Designing a minibinder against a Streptomyces anti-sigma factor antagonist

A histidine sits at the edge of a greasy patch, offering both a ring to lean on and nitrogens for hydrogen bonding. It belongs to our target, an anti-sigma factor antagonist from an unclassified Streptomyces, which we approach with a 65-residue minibinder. Every structure and binding effect here is inferred by computation, and none is observed in an experiment.

The target sequence, possibly one domain of the protein: MAKKETKGTDQAVQAGLLSVVTTVDAGIRVVSPTGEIDQQTSEPLRQALDATAPPGPRVVADMSGVSFMDSTGINILIAAHRDLAEAGGWLRLAAPTGPVLHTIRLVGIDTVIDCHDTLRQALNT

The starting binder: SNLSPIERINERVRGLLRLGRRLYDEAAARYGAEDRTILAVIAATEDPDEKIAFRFAFNPIRANA

Co-folded model of the target and the binder:
């Protein structure tokens, strides 16, 4: 079946103290950054969240490996949310912890972008 | 006028950047602007909102300092 999307397609991209792995789960792009998100490290994340990337504009960003995120990271998530919605999809965040969760709540990202405690919850809607 | 949810986020981010800049300037004026000194002040900052704000401003400031 040439059109079936399968779990386990992995792409890893690294810039400085950030690596980004992309997998696909039932047509949903799962983007998993590990490390710190700032101006120097952010390009692999920006590319992985691109609204035109395969398999389509439905994306979960798994934040469980992100130890720090500054205003650059916030801007990337907001831009991706907007672009994915405009393309007919969505962005959801999964499993932010520690300072990143505090940042999300403090600036109110969770009032705009759906945030879930676990990756499984973000995938099951 | 009313702020949209995204405009509220942007205002909060700008507020954190302003707070972080103030905290940096105060620390630098009092203790000096060496990276080790500023990192020690951040580590000693107990308020988590201030610690986040300080970290936001420190990275951008260092990139152009």
């Amino acid at each position: 079946m040439a059109k079936k999307e399968t779990k386990g397609t992995d792409q890893a991209v690294q810039a400085g103290l950030l690596s980004v792995v992309t997998t696909v789960d039932a047509g949903i792009r799962v983007v998993s950054p590990t490390g710190e998100i700032d101006q120097q490290t952010s390009e692999p994340l920006r590319q992985a969240l691109d609204a035109t990337a395969p398999p389509g504009p439905r994306v979960v960003a798994d934040m469980s490996g992100v130890s720090f995120m500054d205003s650059t990271g916030i801007n990337i998530l907001i831009a991706a949310h907007r672009d994915l919605a405009e393309a007919g999809g969505w962005l959801r965040l999964a499993a932010p912890t520690g300072p990143v969760l505090h940042t999300i709540r403090l600036v109110g990202i969770d009032t705009v972008i759906d945030c879930h405690d676990t990756l499984r919850q973000a995938l099951n809607t | 006028s009313n702020l949209s949810p995204i405009e509220r986020i942007n205002e909060r981010v700008r507020g954190l950047l302003r707070l972080g800049r103030r905290l940096y300037d105060e620390a630098a004026a009092r203790y000096g602007a060496e990276d080790r000194t500023i990192l020690a002040v951040i580590a000693a900052t107990e308020d988590p909102d201030e610690k986040i704000a300080f970290r936001f401003a420190f990275n951008p400031i260092r990139a152009n300092a």

That histidine is His102. The binder's first helix lays Ile6, Ile9, Arg12, Val13 and Leu16 across the target's Ile74, Ile78, Leu106, Val107 and Val112. Its third helix reaches His102 through Pro48, Asp49 and Ile52, and the region around the target's Phe68 and Ile74 through Arg55 and Phe56. Mutations are always in the binder, and each candidate is made from and compared with the best design so far, the reference.

True or false: N10Y+V13T+D49T would cost the binder some of its binding.

Prediction: False; it gains binding, and this candidate becomes the reference. In the first helix, Tyr10 rests on the target's Ile78, where asparagine had no steady contact, and Thr13 meets Ser71, whereas valine lay against Ile74 and Val107. In the third, Thr49 keeps aspartate's hydrogen bond to His102 and its contact with Leu106. The binder's Ile9 also picks up Ile109, and its Ile52 picks up Pro99. Better coverage of nonpolar surface may explain the gain, but no single mutation can take the credit.

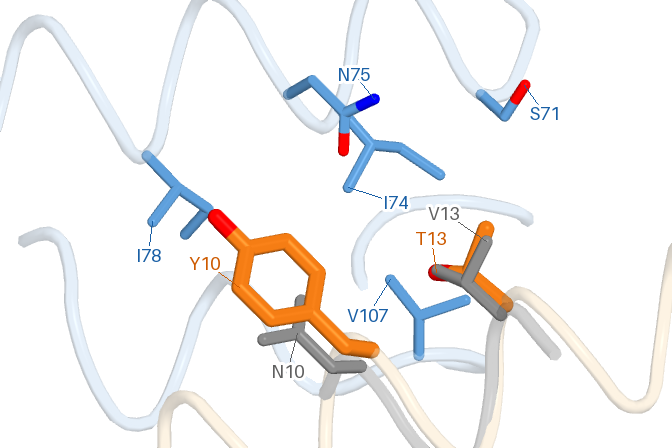
V13T and N10Y near the target's Ser71, Ile74, Ile78 and Val107, with old side chains gray, new ones orange and target residues blue. Dashes in these pictures mark polar contacts in a single prediction; the discussion ignores those that don't recur across predictions.

Tell me whether R8Q leaves the binder binding better or worse than the reference.

Prediction: Neither; binding looks about equal. Arginine and glutamine both just graze the target's Val107 from the first helix, so the positive charge seems dispensable. The reference stands.

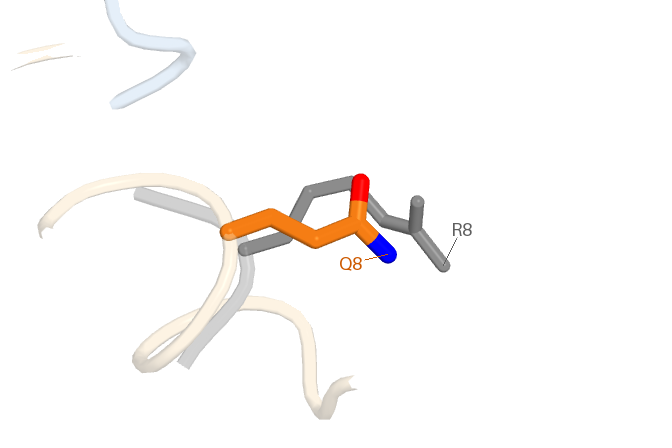
R8Q, with no target residue close enough to be drawn.

If we make P48L+I52V+F56L, do we lose affinity?

Prediction: Yes, affinity falls sharply, and the candidate is dropped. In the reference's third helix, Pro48 brushes the target's His102, Ile52 sits against Pro99 and His102, and Phe56 spreads over Phe68, Asp70, Ser71, Ile74 and Thr103. The candidate has no reliable placement on the target, so its contacts are unknown. Shrinking Ile52 and Phe56 plausibly leaves gaps, though we cannot separate the three mutations.

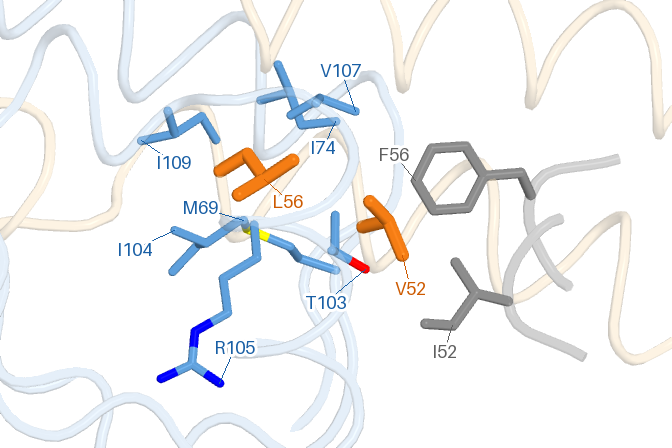
F56L and I52V, laid onto the reference's pose, near the target's Met69, Ile74, Thr103 and Val107.

Is A40R worth synthesizing if our goal is tighter binding?

Prediction: Probably not; binding looks unchanged. Position 40 lies in the second helix, and neither alanine nor the much longer arginine keeps any contact with the target.

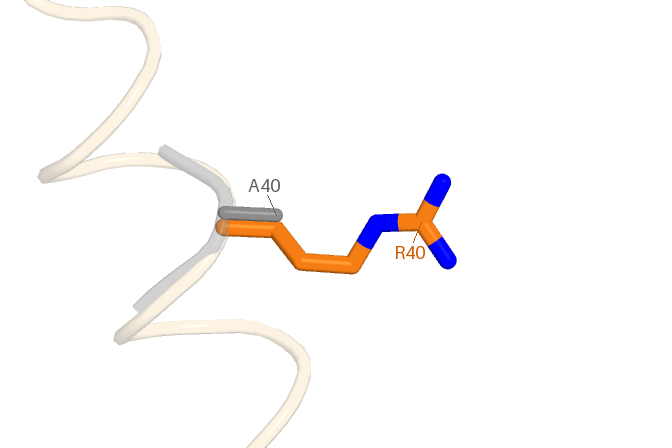
A40R, with no target residue within drawing range.

Should we prioritize I9N when choosing which binders to make?

Prediction: No, deprioritize it; binding falls steeply. Ile9, in the first helix, nestles among the target's Val107, Gly108, Ile109 and Val112. With asparagine there, the binder's position becomes uncertain. A small polar amide probably fills this oily hollow poorly and gives up water for little in return.

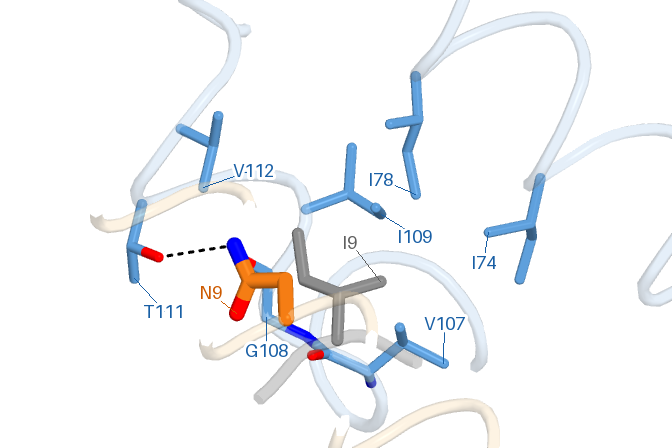
I9N among the target's Val107, Gly108, Ile109 and Val112.

Does R8L+I9W+I52F sacrifice binding strength?

Prediction: Yes, a great deal of it, and no dependable bound arrangement emerges. Arg8 only skims the target, but Ile9 fits against the stretch from Val107 to Val112, and Ile52 against Pro99 and His102. The replacements are all hydrophobic, so greasiness alone is not enough. The large rings may crowd places that suit isoleucine, although none of these mutations is tested alone.

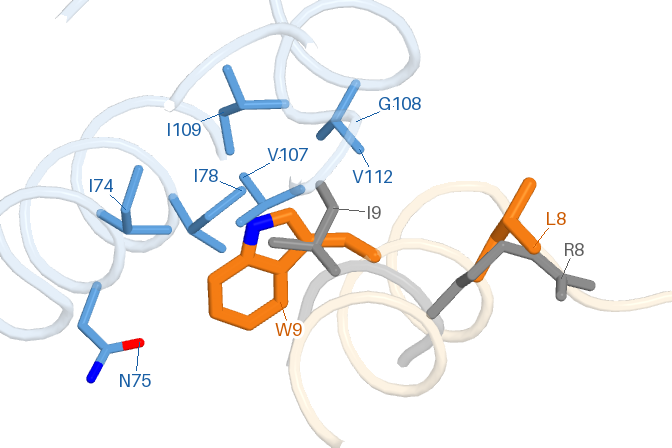
I9W and R8L, with the target's Ile74, Ile78, Val107, Ile109 and Val112.

True or false: A63K would weaken the binder's hold on the target.

Prediction: False; binding is retained. Ala63, near the end of the third helix, lightly touches the target's Gln40, and lysine makes no lasting contact. That touch appears to matter little, and we keep the reference.

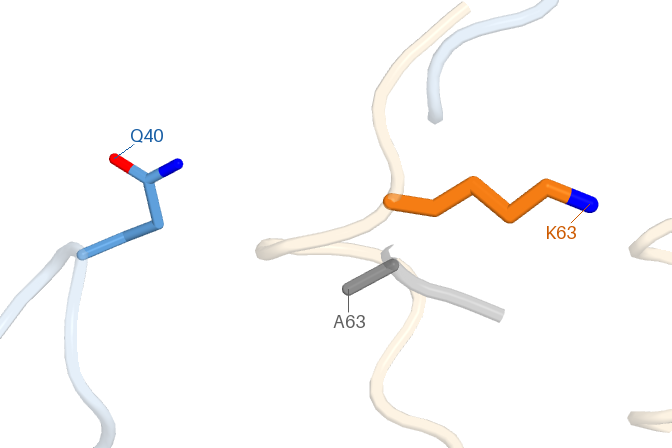
A63K beside the target's Gln40.

Does P60E leave the binder binding better or worse than the reference?

Prediction: Better, and we carry P60E forward in a new reference. Neither proline nor glutamate holds a steady contact with the target, but next door the binder's Asn59 now rests against the target's Asp70 and hydrogen bonds to it. Proline lacks the backbone NH that a helix uses for hydrogen bonding, so removing it may let this part of the third helix settle and bring Asn59 into place.

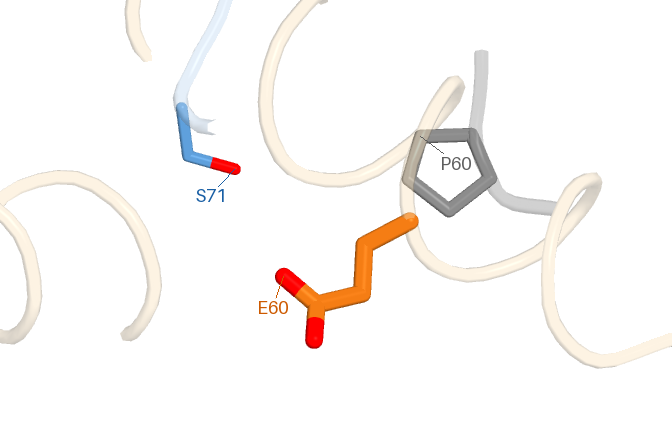
P60E near the target's Ser71.

If we make I9Q, does affinity drop?

Prediction: Yes, affinity falls. Glutamine keeps the target's Val107 and reaches Ile78, but loses isoleucine's contacts with Gly108, Ile109 and Val112. As with asparagine, a polar amide seems a poor match for this nonpolar hollow. Ile9 stays.

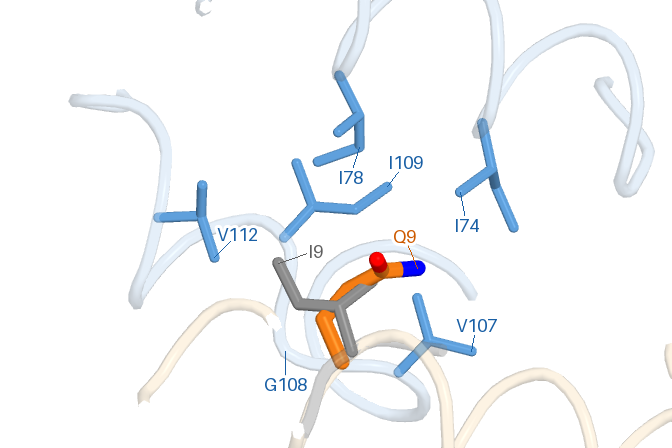
I9Q with the target's Ile78, Val107, Gly108, Ile109 and Val112.

Is P5M worth making in pursuit of tighter binding?

Prediction: Probably not; binding looks much the same. Early in the first helix, proline just brushes the target's Thr111 and Val112, while methionine lies properly against both. Fuller contact at this edge appears to buy nothing, so it is not adopted.

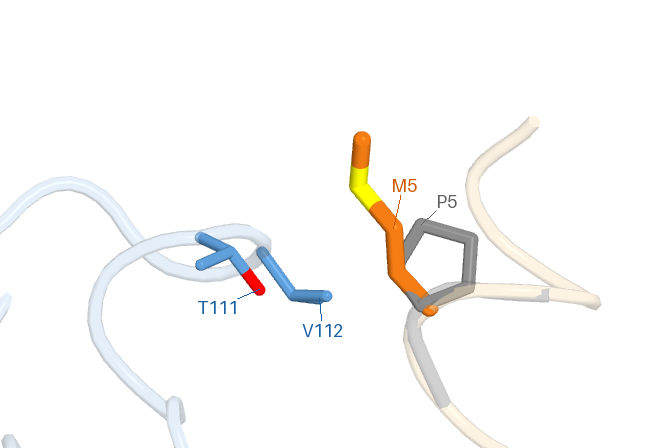
P5M beside the target's Thr111 and Val112.

Should T13V move up our list of binders to make?

Prediction: No particular reason; binding is unchanged. Thr13 now contacts the target's Ser71 and Ile74. Restoring valine trades Ser71 for Val107, and the binder's Tyr10 gains a hydrogen bond to Asn75. These similarly shaped side chains seem interchangeable here, which suggests V13T is not what drives the first candidate's gain. Threonine remains.

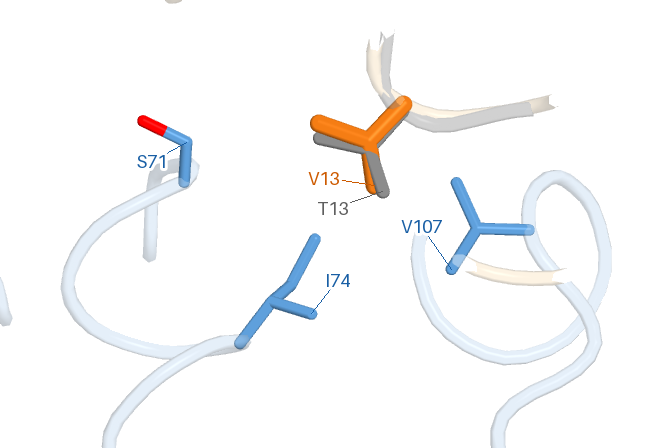
T13V with the target's Ser71, Ile74 and Val107.

Does R55K give up binding strength?

Prediction: No, strength is preserved. From the third helix, Arg55 forms a salt bridge with the target's Glu36 and lies along Phe68, and lysine does both too. Each offers a positive tip on a long hydrocarbon stem, which suits an acid beside an aromatic ring. We stay with arginine.

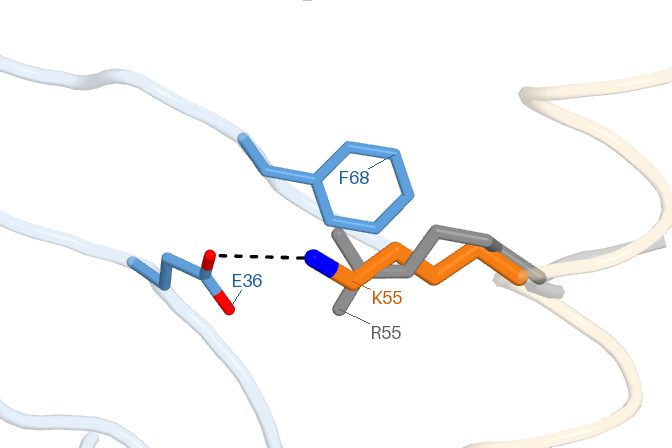
R55K with the target's Glu36 and Phe68.

True or false: D35W would cost the binder some binding.

Prediction: False; binding is retained, without a gain. Asp35, in the second helix, has no steady partner on the target. Tryptophan reaches the target's own Val13, outside the main site, but that contact apparently adds little and we leave it behind.

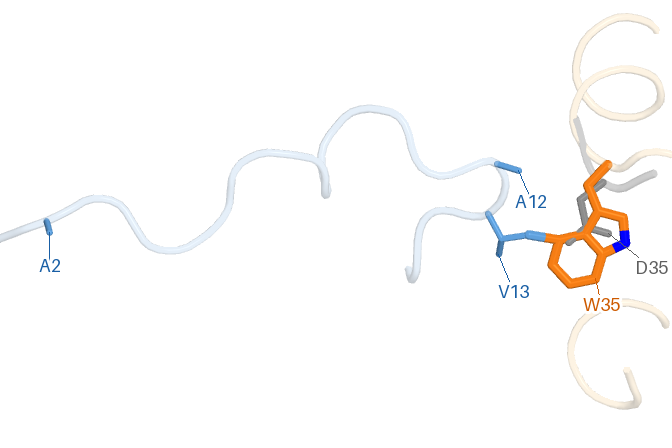
D35W near the target's Ala2, Ala12 and Val13.

Tell me whether A63H binds better or worse than the reference.

Prediction: Neither; the two look about equal. In this reference Ala63 grazes the target's Gln39, whereas histidine leans on Gln39 and Gln40. Together with A63K, this suggests the helix's end has little say in binding.

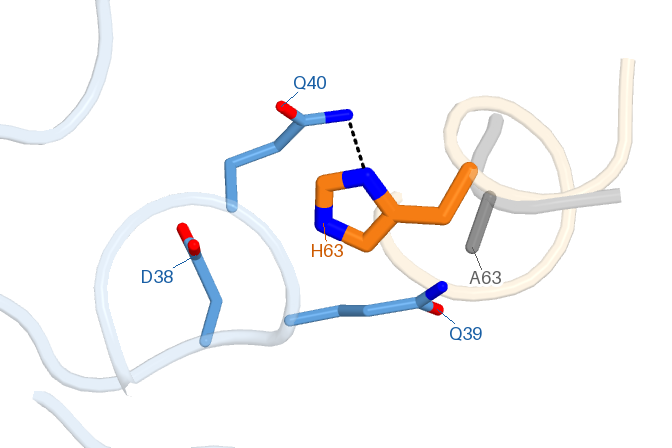
A63H by the target's Asp38, Gln39 and Gln40.

If we make P48S, do we lose affinity?

Prediction: No, affinity is kept. Serine turns proline's glancing contact with the target's His102 into a hydrogen bond. Such a bond at an exposed rim may merely replace one to water, and the reference is unchanged.

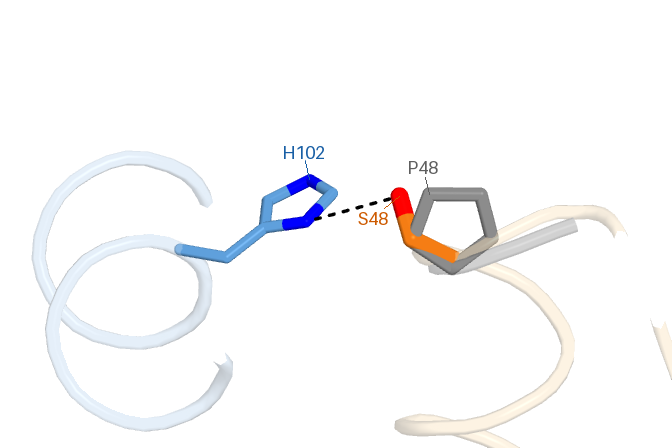
P48S next to the target's His102.

Is R8H+D35E+R55Q worth synthesizing for tighter binding?

Prediction: No, it probably binds worse, and we set it aside. His8 skims the target's Val107 as arginine does, and position 35 still has no steady contact. Gln55 stays on Phe68 but loses the salt bridge to Glu36. Elsewhere, the binder's Asn59 no longer packs against Asp70, while Pro48 sits more fully on His102. Losing the charge at 55 is a likely cause, since lysine is tolerated there, but this combination cannot prove it.

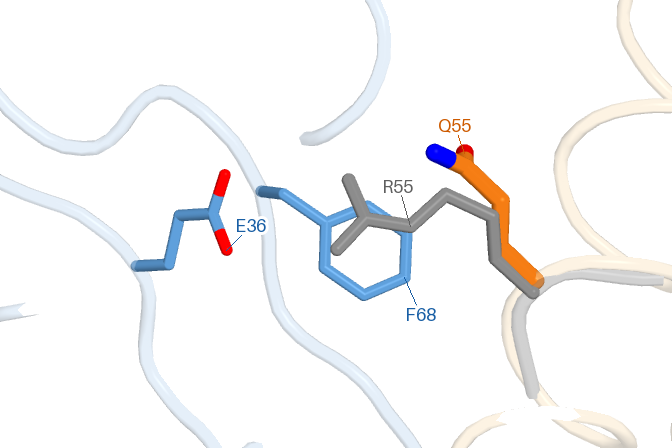
R55Q with the target's Glu36 and Phe68.

Should we prioritize R8Q now that the reference carries Glu60?

Prediction: No particular reason; binding is again unchanged. Either side chain makes only marginal contact with the target's Val107, so Arg8 stays.

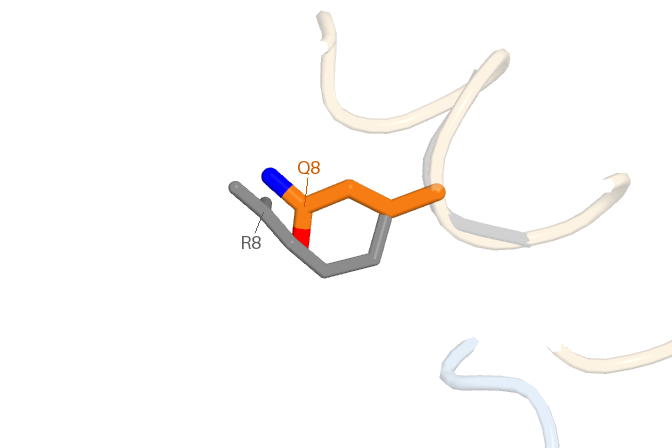
R8Q, with no target residue near enough to show.

Does E60Q sacrifice binding strength?

Prediction: No, strength is preserved, and we keep glutamate. Neither residue holds on to the target. Because the neutral amide does as well as the acid, the benefit of P60E probably comes from removing proline rather than adding charge.

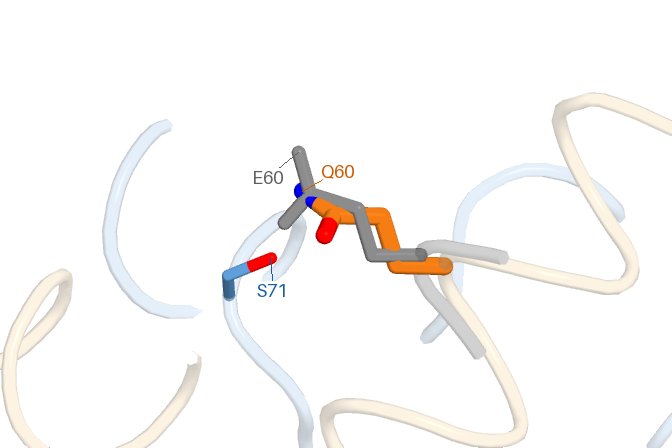
E60Q near the target's Ser71.

True or false: Y10R would cost the binder some of its binding.

Prediction: False; binding is retained. Tyrosine lies on the target's Ile78, while arginine finds no steady contact, so the contacts do not explain the tie. The ring appears optional, leaving the source of the first candidate's gain unsettled. Tyr10 stays.

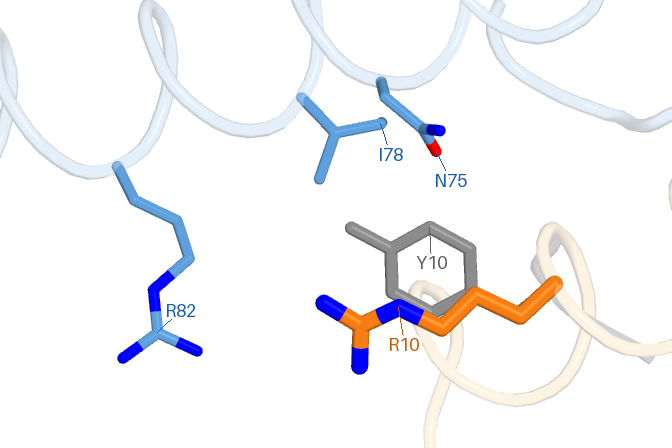
Y10R with the target's Asn75, Ile78 and Arg82.

The best design overall is therefore N10Y+V13T+D49T+P60E. It is predicted to bind far better than the starting binder, with a confidently modelled interface.

Its sequence: SNLSPIERIYERTRGLLRLGRRLYDEAAARYGAEDRTILAVIAATEDPTEKIAFRFAFNEIRANA

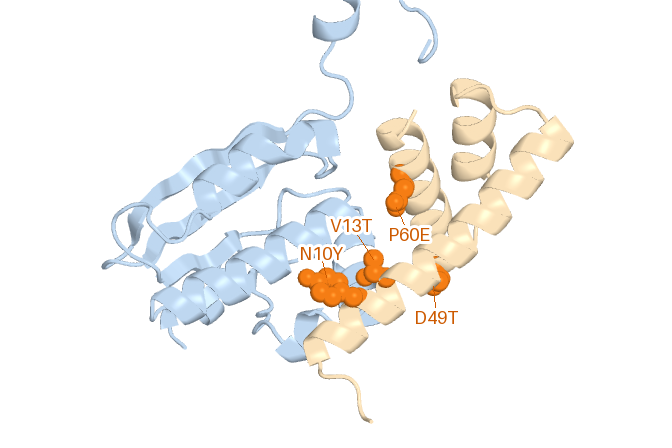
The final complex, with the target pale blue, the binder pale orange and the side chains that differ from the start as orange spheres.

So what does this target want? The predictions favor two helices presenting well-fitted hydrophobic side chains. The clearest case is the binder's Ile9, set among the target's Val107, Gly108, Ile109 and Val112, with the binder's Ile6, Arg12 and Leu16 covering nearby nonpolar surface. On the third helix they favor keeping Ile52 against Pro99 and His102 and aromatic Phe56 across Phe68, Ile74 and Thr103, though these are changed only in combinations.

Around that core, the favored design has threonine at 49 hydrogen bonding to His102, arginine or lysine at 55 for Glu36, and Asn59 bonding to Asp70, helped by glutamate or glutamine in place of proline at 60. Position 13 accepts threonine or valine, while the single mutations at 5, 8, 10, 35, 40, 48 and 63 make little predicted difference, even when they add contacts. The predictions argue against polar amides at 9 and, less certainly, against bulky rings at 9 and 52, smaller side chains at 52 and 56, and losing the positive charge at 55.